Client: The target is a DUF1330 domain-containing protein from Pseudomonas.

Target sequence: MKKWVTGSVAAITFTFAGLCLAQGPTPHGYMIANYQINDQATFQRYMEAAGPLAPKYGGKVIVFNLNATAVEGKPKSVMAIAEFPSLADAQRFYNSPEYTAAKKLRMAATEGSVVITEGYVPAAQ

Starting minibinder: NEEEILEEFIKQVIKIVKQFPKILKRITKKFIEKVKEAGGNPESVKEAIDHFLYSYNISYLLFQGMMRKELEKYEEELEEEEEEQQ

Folding the sequences together gives this model.
Amino acid sequence: MKKWVTGSVAAITFTFAGLCLAQGPTPHGYMIANYQINDQATFQRYMEAAGPLAPKYGGKVIVFNLNATAVEGKPKSVMAIAEFPSLADAQRFYNSPEYTAAKKLRMAATEGSVVITEGYVPAAQ
Amino acid sequence: NEEEILEEFIKQVIKIVKQFPKILKRITKKFIEKVKEAGGNPESVKEAIDHFLYSYNISYLLFQGMMRKELEKYEEELEEEEEEQQ
């Protein structure tokens, strides 16, 4: 009698192990803002509403400088960068009901740009 | 001229300075309301304190940043005025 079970189990185990090894790191997601503050009191209310929200989506503020140094061009004075575990997490944060309400305060208080983008993961060679 | 540049700087500084006590009054009022709503619950009181401390800290950060921005603007405008006179 041939032992068919041993061969089948080994093939299944190899296939599952191969799938696990094929997964690489997920690129981070970033919310990158460059703006000026025109209404201090309204911006304060934005920070109070938004500050507690980002951690709920795995976000952390890695840059927040109200007077970023301009080395070229004429960027606005505020540079803010929040890092999330993935692009999807950054998008879920931005589109959440709580942030949708909070961002109205930021948009009323500031002038500039906000971008959501995926982080760069160099290709393996 | 330098006098006009100084007058605009002072105007902007006064505007920033006047906002700070208004912000502090509002966050203090909200803190008291949260403590009253806590009804003696220690975790709810701690949450109110933590939120107040966060709000207080960001108002200092905001105040410092806006003052530094106005100083940098003032210095740049003075340098431009001096270059035009040279």

Consultant: All structures and binding outcomes here are computed predictions, with no measurements behind them.

Client: As a first step, how would the binder swap K69N change the interaction with the target?

Consultant: It is predicted to strengthen it greatly, so N69 is carried forward. On binder helix 2, lysine only grazes target Q36, N67 and S77. Asparagine hydrogen-bonds to the target's loops, at N67, S77 and the backbone of L66. A short polar side chain seems to fit here better than a long charged one.

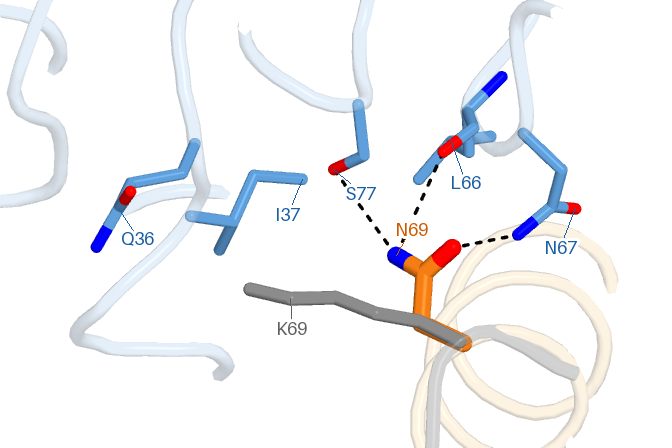
K69N is shown with the old side chain gray, the new one orange, and target Q36, I37, L66, N67 and S77 blue. Throughout, dashed lines are the polar contacts of just the one model drawn; the text goes by what most predictions agree on, which may be fewer bonds.

Client: Does I23R gain affinity?

Consultant: No, predicted affinity falls sharply. Isoleucine on binder helix 1 rests against Q40, A41 and Q44 of a target helix, whereas arginine hardly reaches Q40 and Q44. A flexible, charged side chain is probably a poor replacement for that compact nonpolar packing.

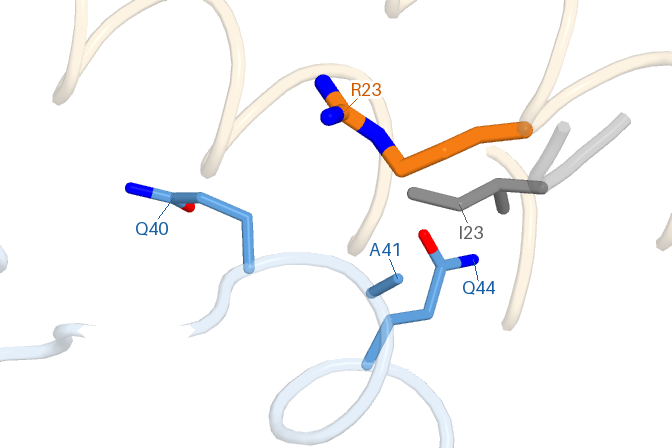
I23R is shown beside target Q40, A41 and Q44.

Client: Rate N69W for its effect on binding.

Consultant: Very harmful, by prediction. The hydrogen bonds to target L66, N67 and S77 give way to a variant that cannot be reliably placed on the target. Its contacts are unknown, but tryptophan may be too bulky beside these loops.

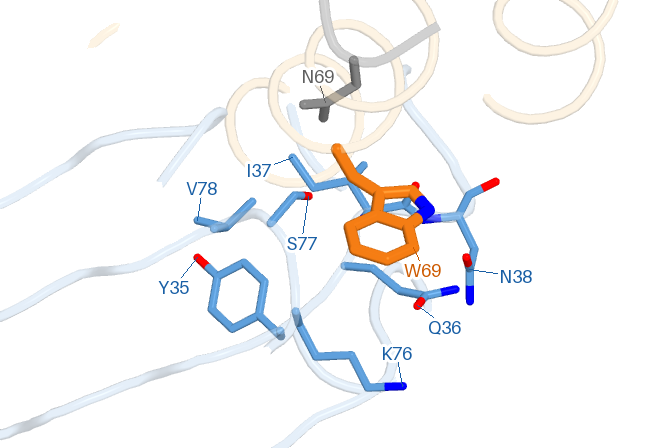
N69W is laid onto the earlier design's pose, near target Q36, I37 and S77.

Client: Where does R68Q land relative to the best design so far?

Consultant: Below it in predicted binding. Both side chains lie against target N67 from binder helix 2, so the contacts don't explain the drop.

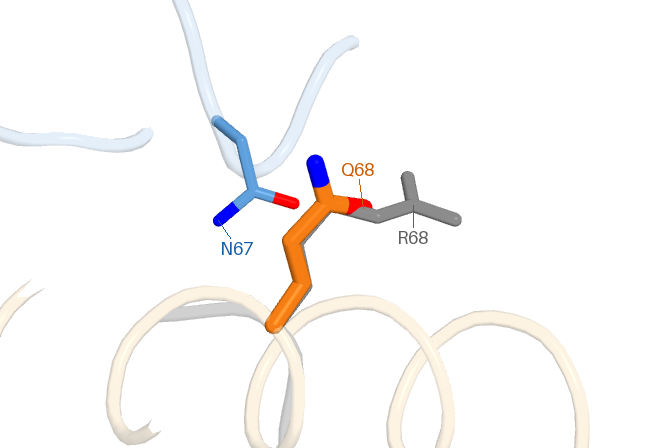
R68Q is shown next to target N67.

Client: True or false: I23L would outperform the best design so far.

Consultant: False, it is expected to bind far more weakly. Isoleucine covers target Q40, A41 and Q44, but leucine yields no dependable bound structure. The two are equally large and both nonpolar, which suggests that isoleucine's branching close to the backbone matters.

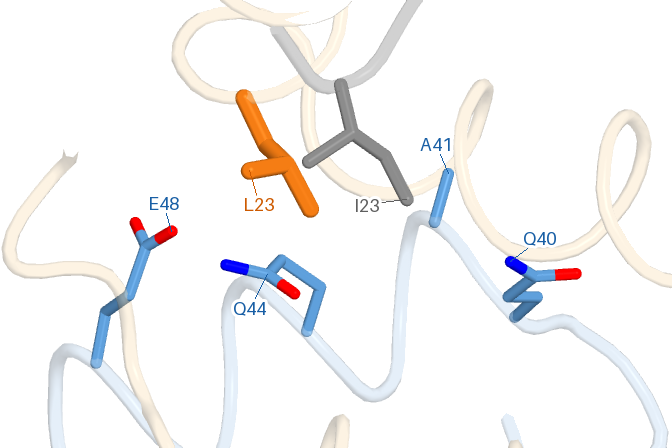
I23L is overlaid on the earlier design's pose, with target Q40, A41, Q44 and E48.

Client: How would I58W change the interaction?

Consultant: It would weaken it severely, the predictions say. I58, on binder helix 2, nestles against target Q44, M47 and E48. With tryptophan, the binder's placement becomes uncertain. The large ring probably lacks room between the helices.

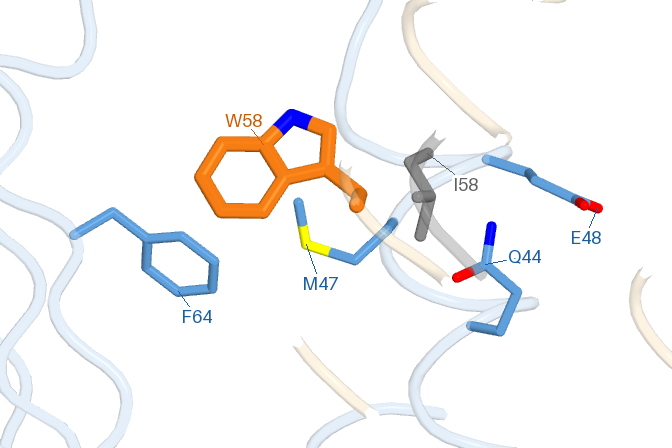
I58W is shown among target Q44, M47, E48 and F64.

Client: Is S59A an affinity-raising swap?

Consultant: Yes, computed affinity improves, and A59 is kept. Either residue hydrogen-bonds to target Q44 through its backbone, so that bond needs no hydroxyl. Binder Y54 gains packing on target M47 and G51, while binder I23 loses target A41 and binder I58 loses target E48. Alanine favors helices and may steady helix 2.

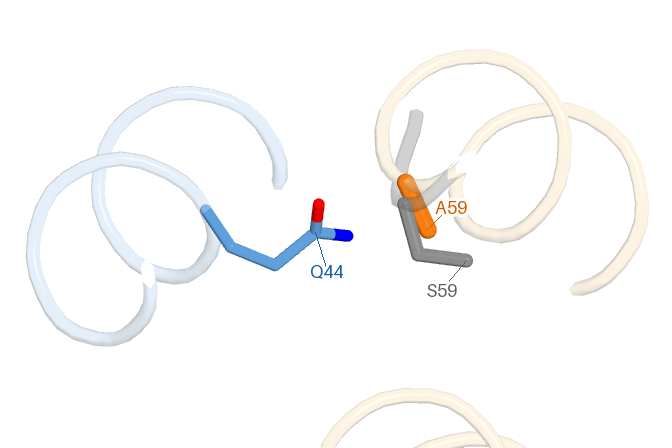
S59A is shown with target Q44.

Client: How do you rate I23M?

Consultant: Harmful to modelled binding, most likely. Methionine touches target A41 as well as the Q40 and Q44 that isoleucine now meets. Other contacts form too, but binder Y54 loses its packing on target M47 and G51, and binder A59 its bond to target Q44. The longer chain may shift how helix 2 sits.

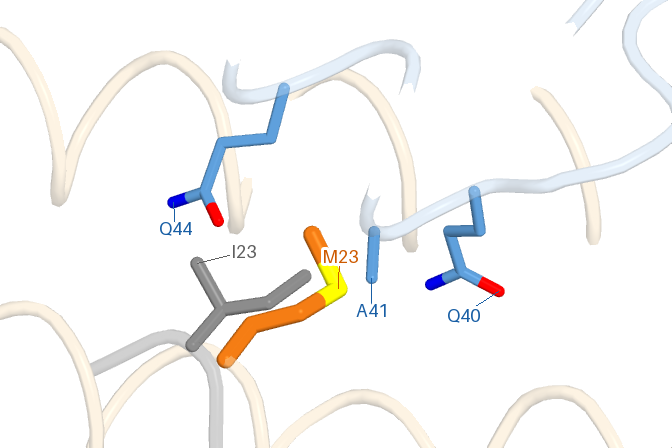
I23M is shown against target Q40, A41 and Q44.

Client: Where does S55H stand against the best design so far?

Consultant: Far below it, as predicted. This serine on binder helix 2 sits against target E48, and its backbone hydrogen-bonds to target Q44. The histidine variant has no trustworthy bound arrangement. Perhaps the helices approach too closely here to admit a ring.

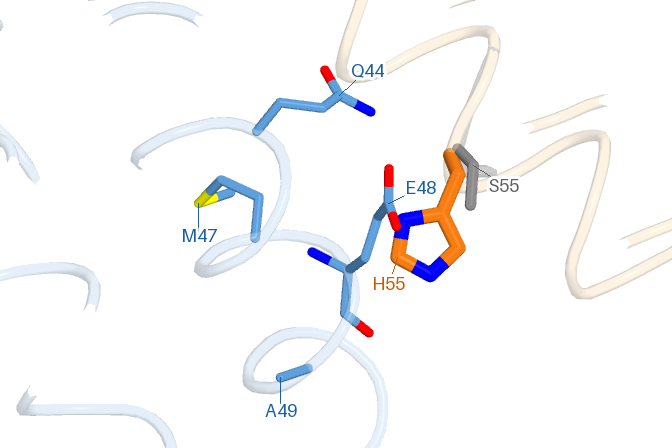
S55H is laid onto the earlier design's pose, beside target Q44, M47, E48 and A49.

Client: True or false: Q19V would beat the best design so far.

Consultant: False, they are predicted to tie, so Q19 stays. On binder helix 1, valine keeps glutamine's contact with target Q40 and adds A41. That extra packing apparently counts for little.

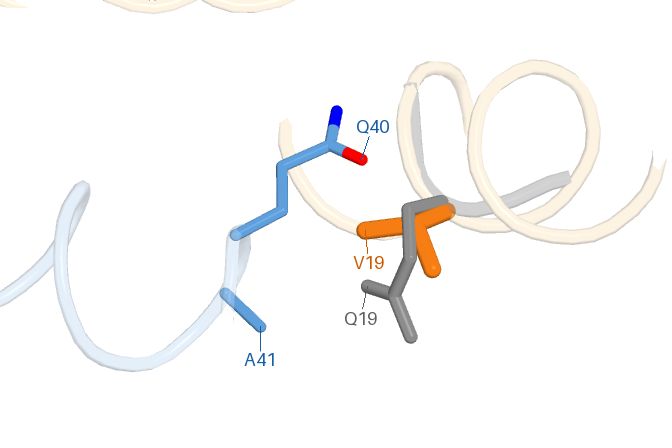
Q19V is shown near target Q40 and A41.

Client: What would G65N do to the interaction?

Consultant: It is expected to weaken it. Glycine on binder helix 2 makes a backbone hydrogen bond to target N67. Asparagine loses it and leans on target L66 instead, while binder M66 parts from target I37. A side chain here plausibly holds the helix away from the loop.

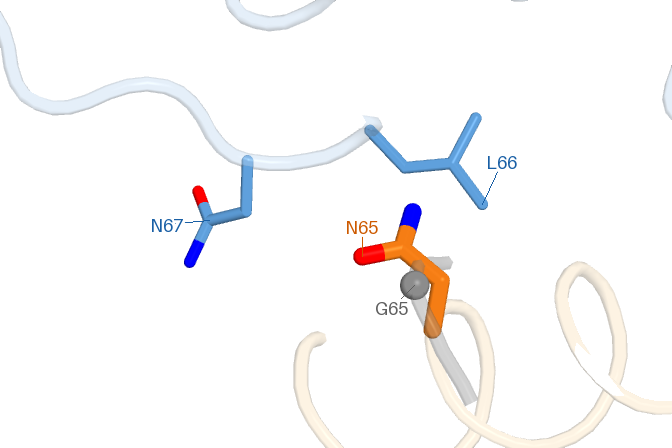
G65N is shown beside target L66 and N67.

Client: Does L62H improve affinity?

Consultant: No, modelled affinity drops steeply. Leucine on binder helix 2 fits against target F43 and Q44. Histidine meets target I37, Q40 and L66 instead, and binder I58, M66 and R68 each lose packing. The aromatic F43 likely prefers a nonpolar partner to a polar ring.

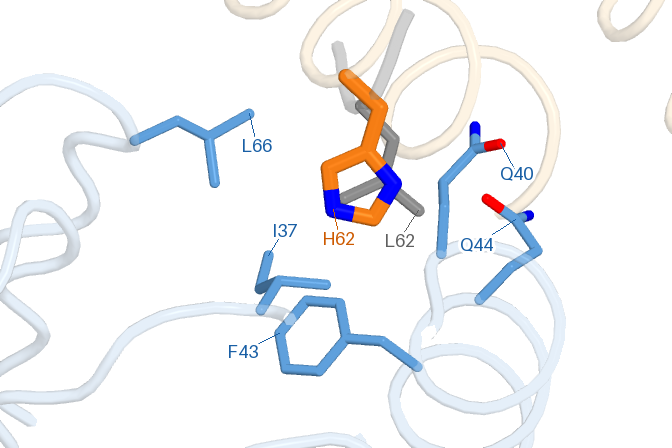
L62H is shown among target I37, Q40, F43, Q44 and L66.

Client: Rate I16L as a change to binding.

Consultant: Neutral, going by the predictions, and I16 remains. Either residue on binder helix 1 only brushes target Q40, so the position seems peripheral.

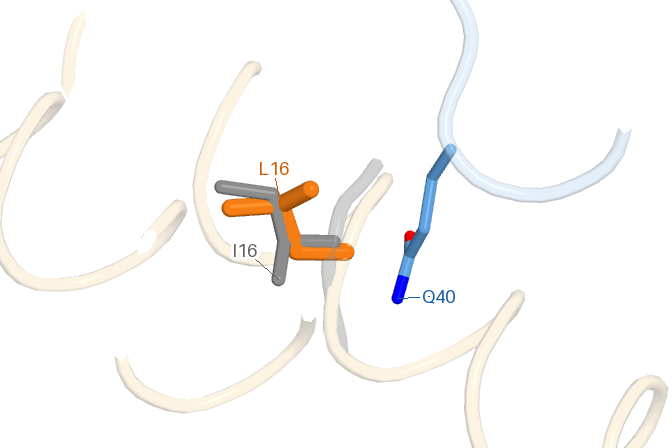
I16L is shown with target Q40.

Client: Where does H51F land?

Consultant: Above the best design so far in predicted binding, so F51 joins N69 and A59. Histidine on binder helix 2 hydrogen-bonds to the backbone of target E48, whereas phenylalanine lies against target E48 and P52. Aromatic rings pair well with proline, which may outweigh the lost bond.

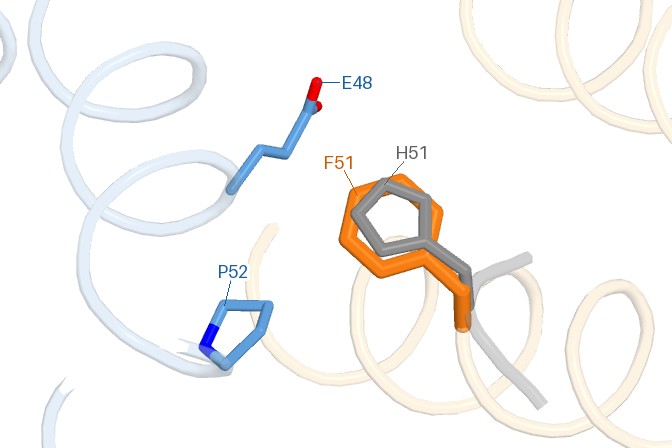
H51F is shown next to target E48 and P52.

Client: True or false: with F51 in place, G65N would outperform the best design so far.

Consultant: False, and the predicted loss is large this time. Asparagine again trades the backbone bond to target N67 for contact with target L66. A new salt bridge from binder K30 to target E48 evidently fails to compensate.

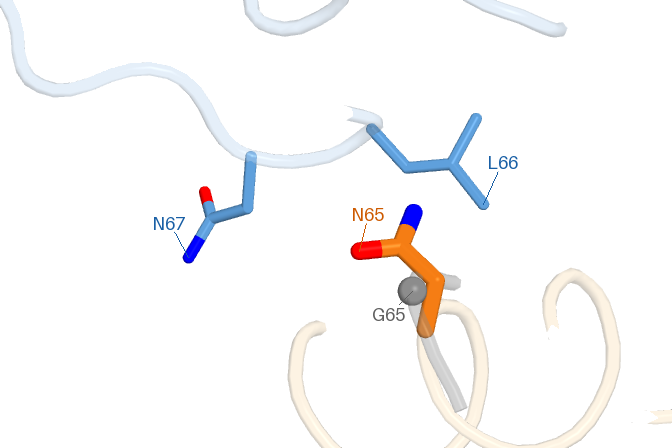
G65N is shown with target L66 and N67.

Client: How would Q19E affect the interaction?

Consultant: It likely wouldn't change predicted binding, so Q19 is retained. Glutamate meets target Q40 and A41 just as glutamine now does, and its charge finds no new partner.

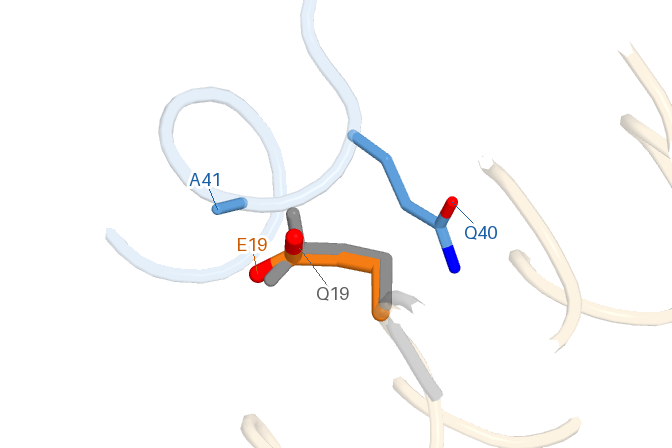
Q19E is shown beside target Q40 and A41.

Client: Does N69S bring a gain in affinity?

Consultant: No, computed affinity is about the same, and N69 stays. Serine gives up the hydrogen bonds to target L66, N67 and S77 and merely skims N67. So the first step's gain may owe more to replacing lysine with something small than to those bonds.

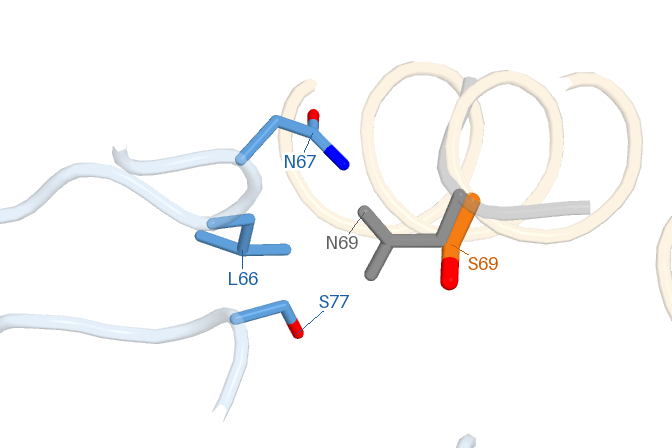
N69S is shown near target L66, N67 and S77.

Client: What is your rating of L61M?

Consultant: Most likely neutral for predicted binding, leaving L61 in place. Leucine on binder helix 2 scarcely reaches target F64 and L66. Methionine settles against both, but its greater flexibility may cancel the benefit.

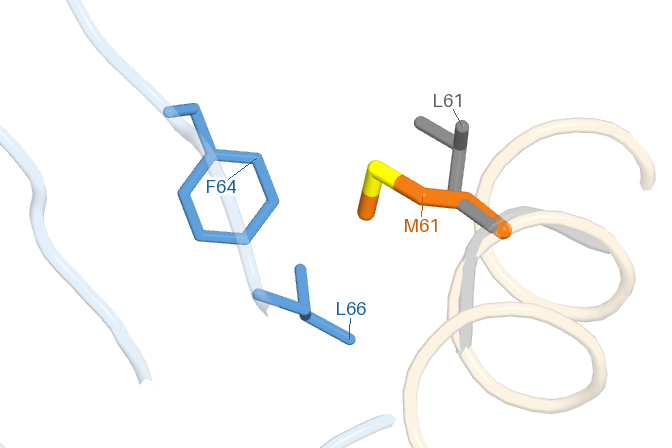
L61M is shown with target F64 and L66.

Client: Where does G65Q fall relative to the best design so far?

Consultant: Below it in modelled binding. Like asparagine, glutamine touches target L66 and forfeits the backbone bond to target N67. Both swaps suggest that glycine's lack of a side chain permits a close approach.

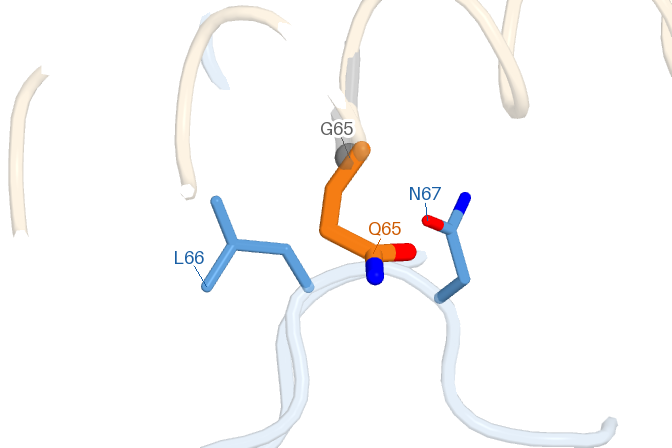
G65Q is shown beside target L66 and N67.

Client: Which design is best overall?

Consultant: The one carrying K69N, S59A and H51F. It is predicted to bind far better than the start, and its interface is modelled with confidence.

Final sequence: NEEEILEEFIKQVIKIVKQFPKILKRITKKFIEKVKEAGGNPESVKEAIDFFLYSYNIAYLLFQGMMRNELEKYEEELEEEEEEQQ

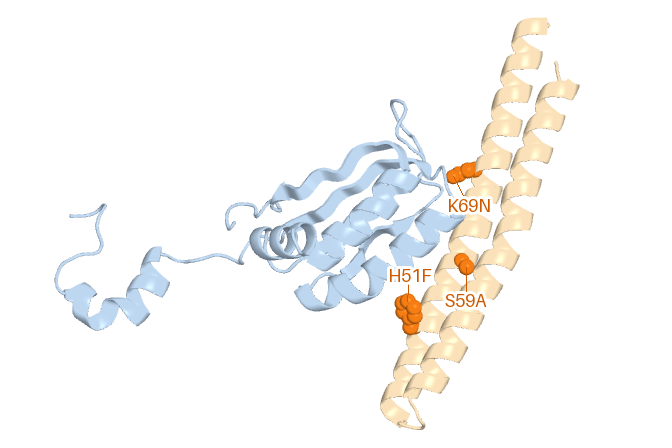
The whole final complex is shown with the target pale blue, the binder pale orange and the side chains changed from the start as orange spheres.

Client: So what does this target want from a binder?

Consultant: The predictions favor well-fitted nonpolar side chains along the target's helical stretch from Q40 to P52. Binder I23 meets target Q40, A41 and Q44, binder I58 meets target Q44 and M47, and binder L62 meets target F43 and Q44. An aromatic binder F51 covers target P52. Near target Q44, they favor small residues, binder S55 and A59, whose backbones form the hydrogen bonds. Binder Y54 also contacts target M47, and binder R26 forms a salt bridge with target E48, though no swap tests either.

At the target loop around N67, they favor glycine at binder position 65, arginine over glutamine at 68, and a small polar residue, asparagine or serine, at 69. Binder positions 16, 19 and 61 tolerate the swaps tried, with no predicted gain.

In the binder, they argue against rings at 55 and 58, histidine at 62, amide side chains at 65, lysine or tryptophan at 69, and replacing I23, even with something as similar as leucine.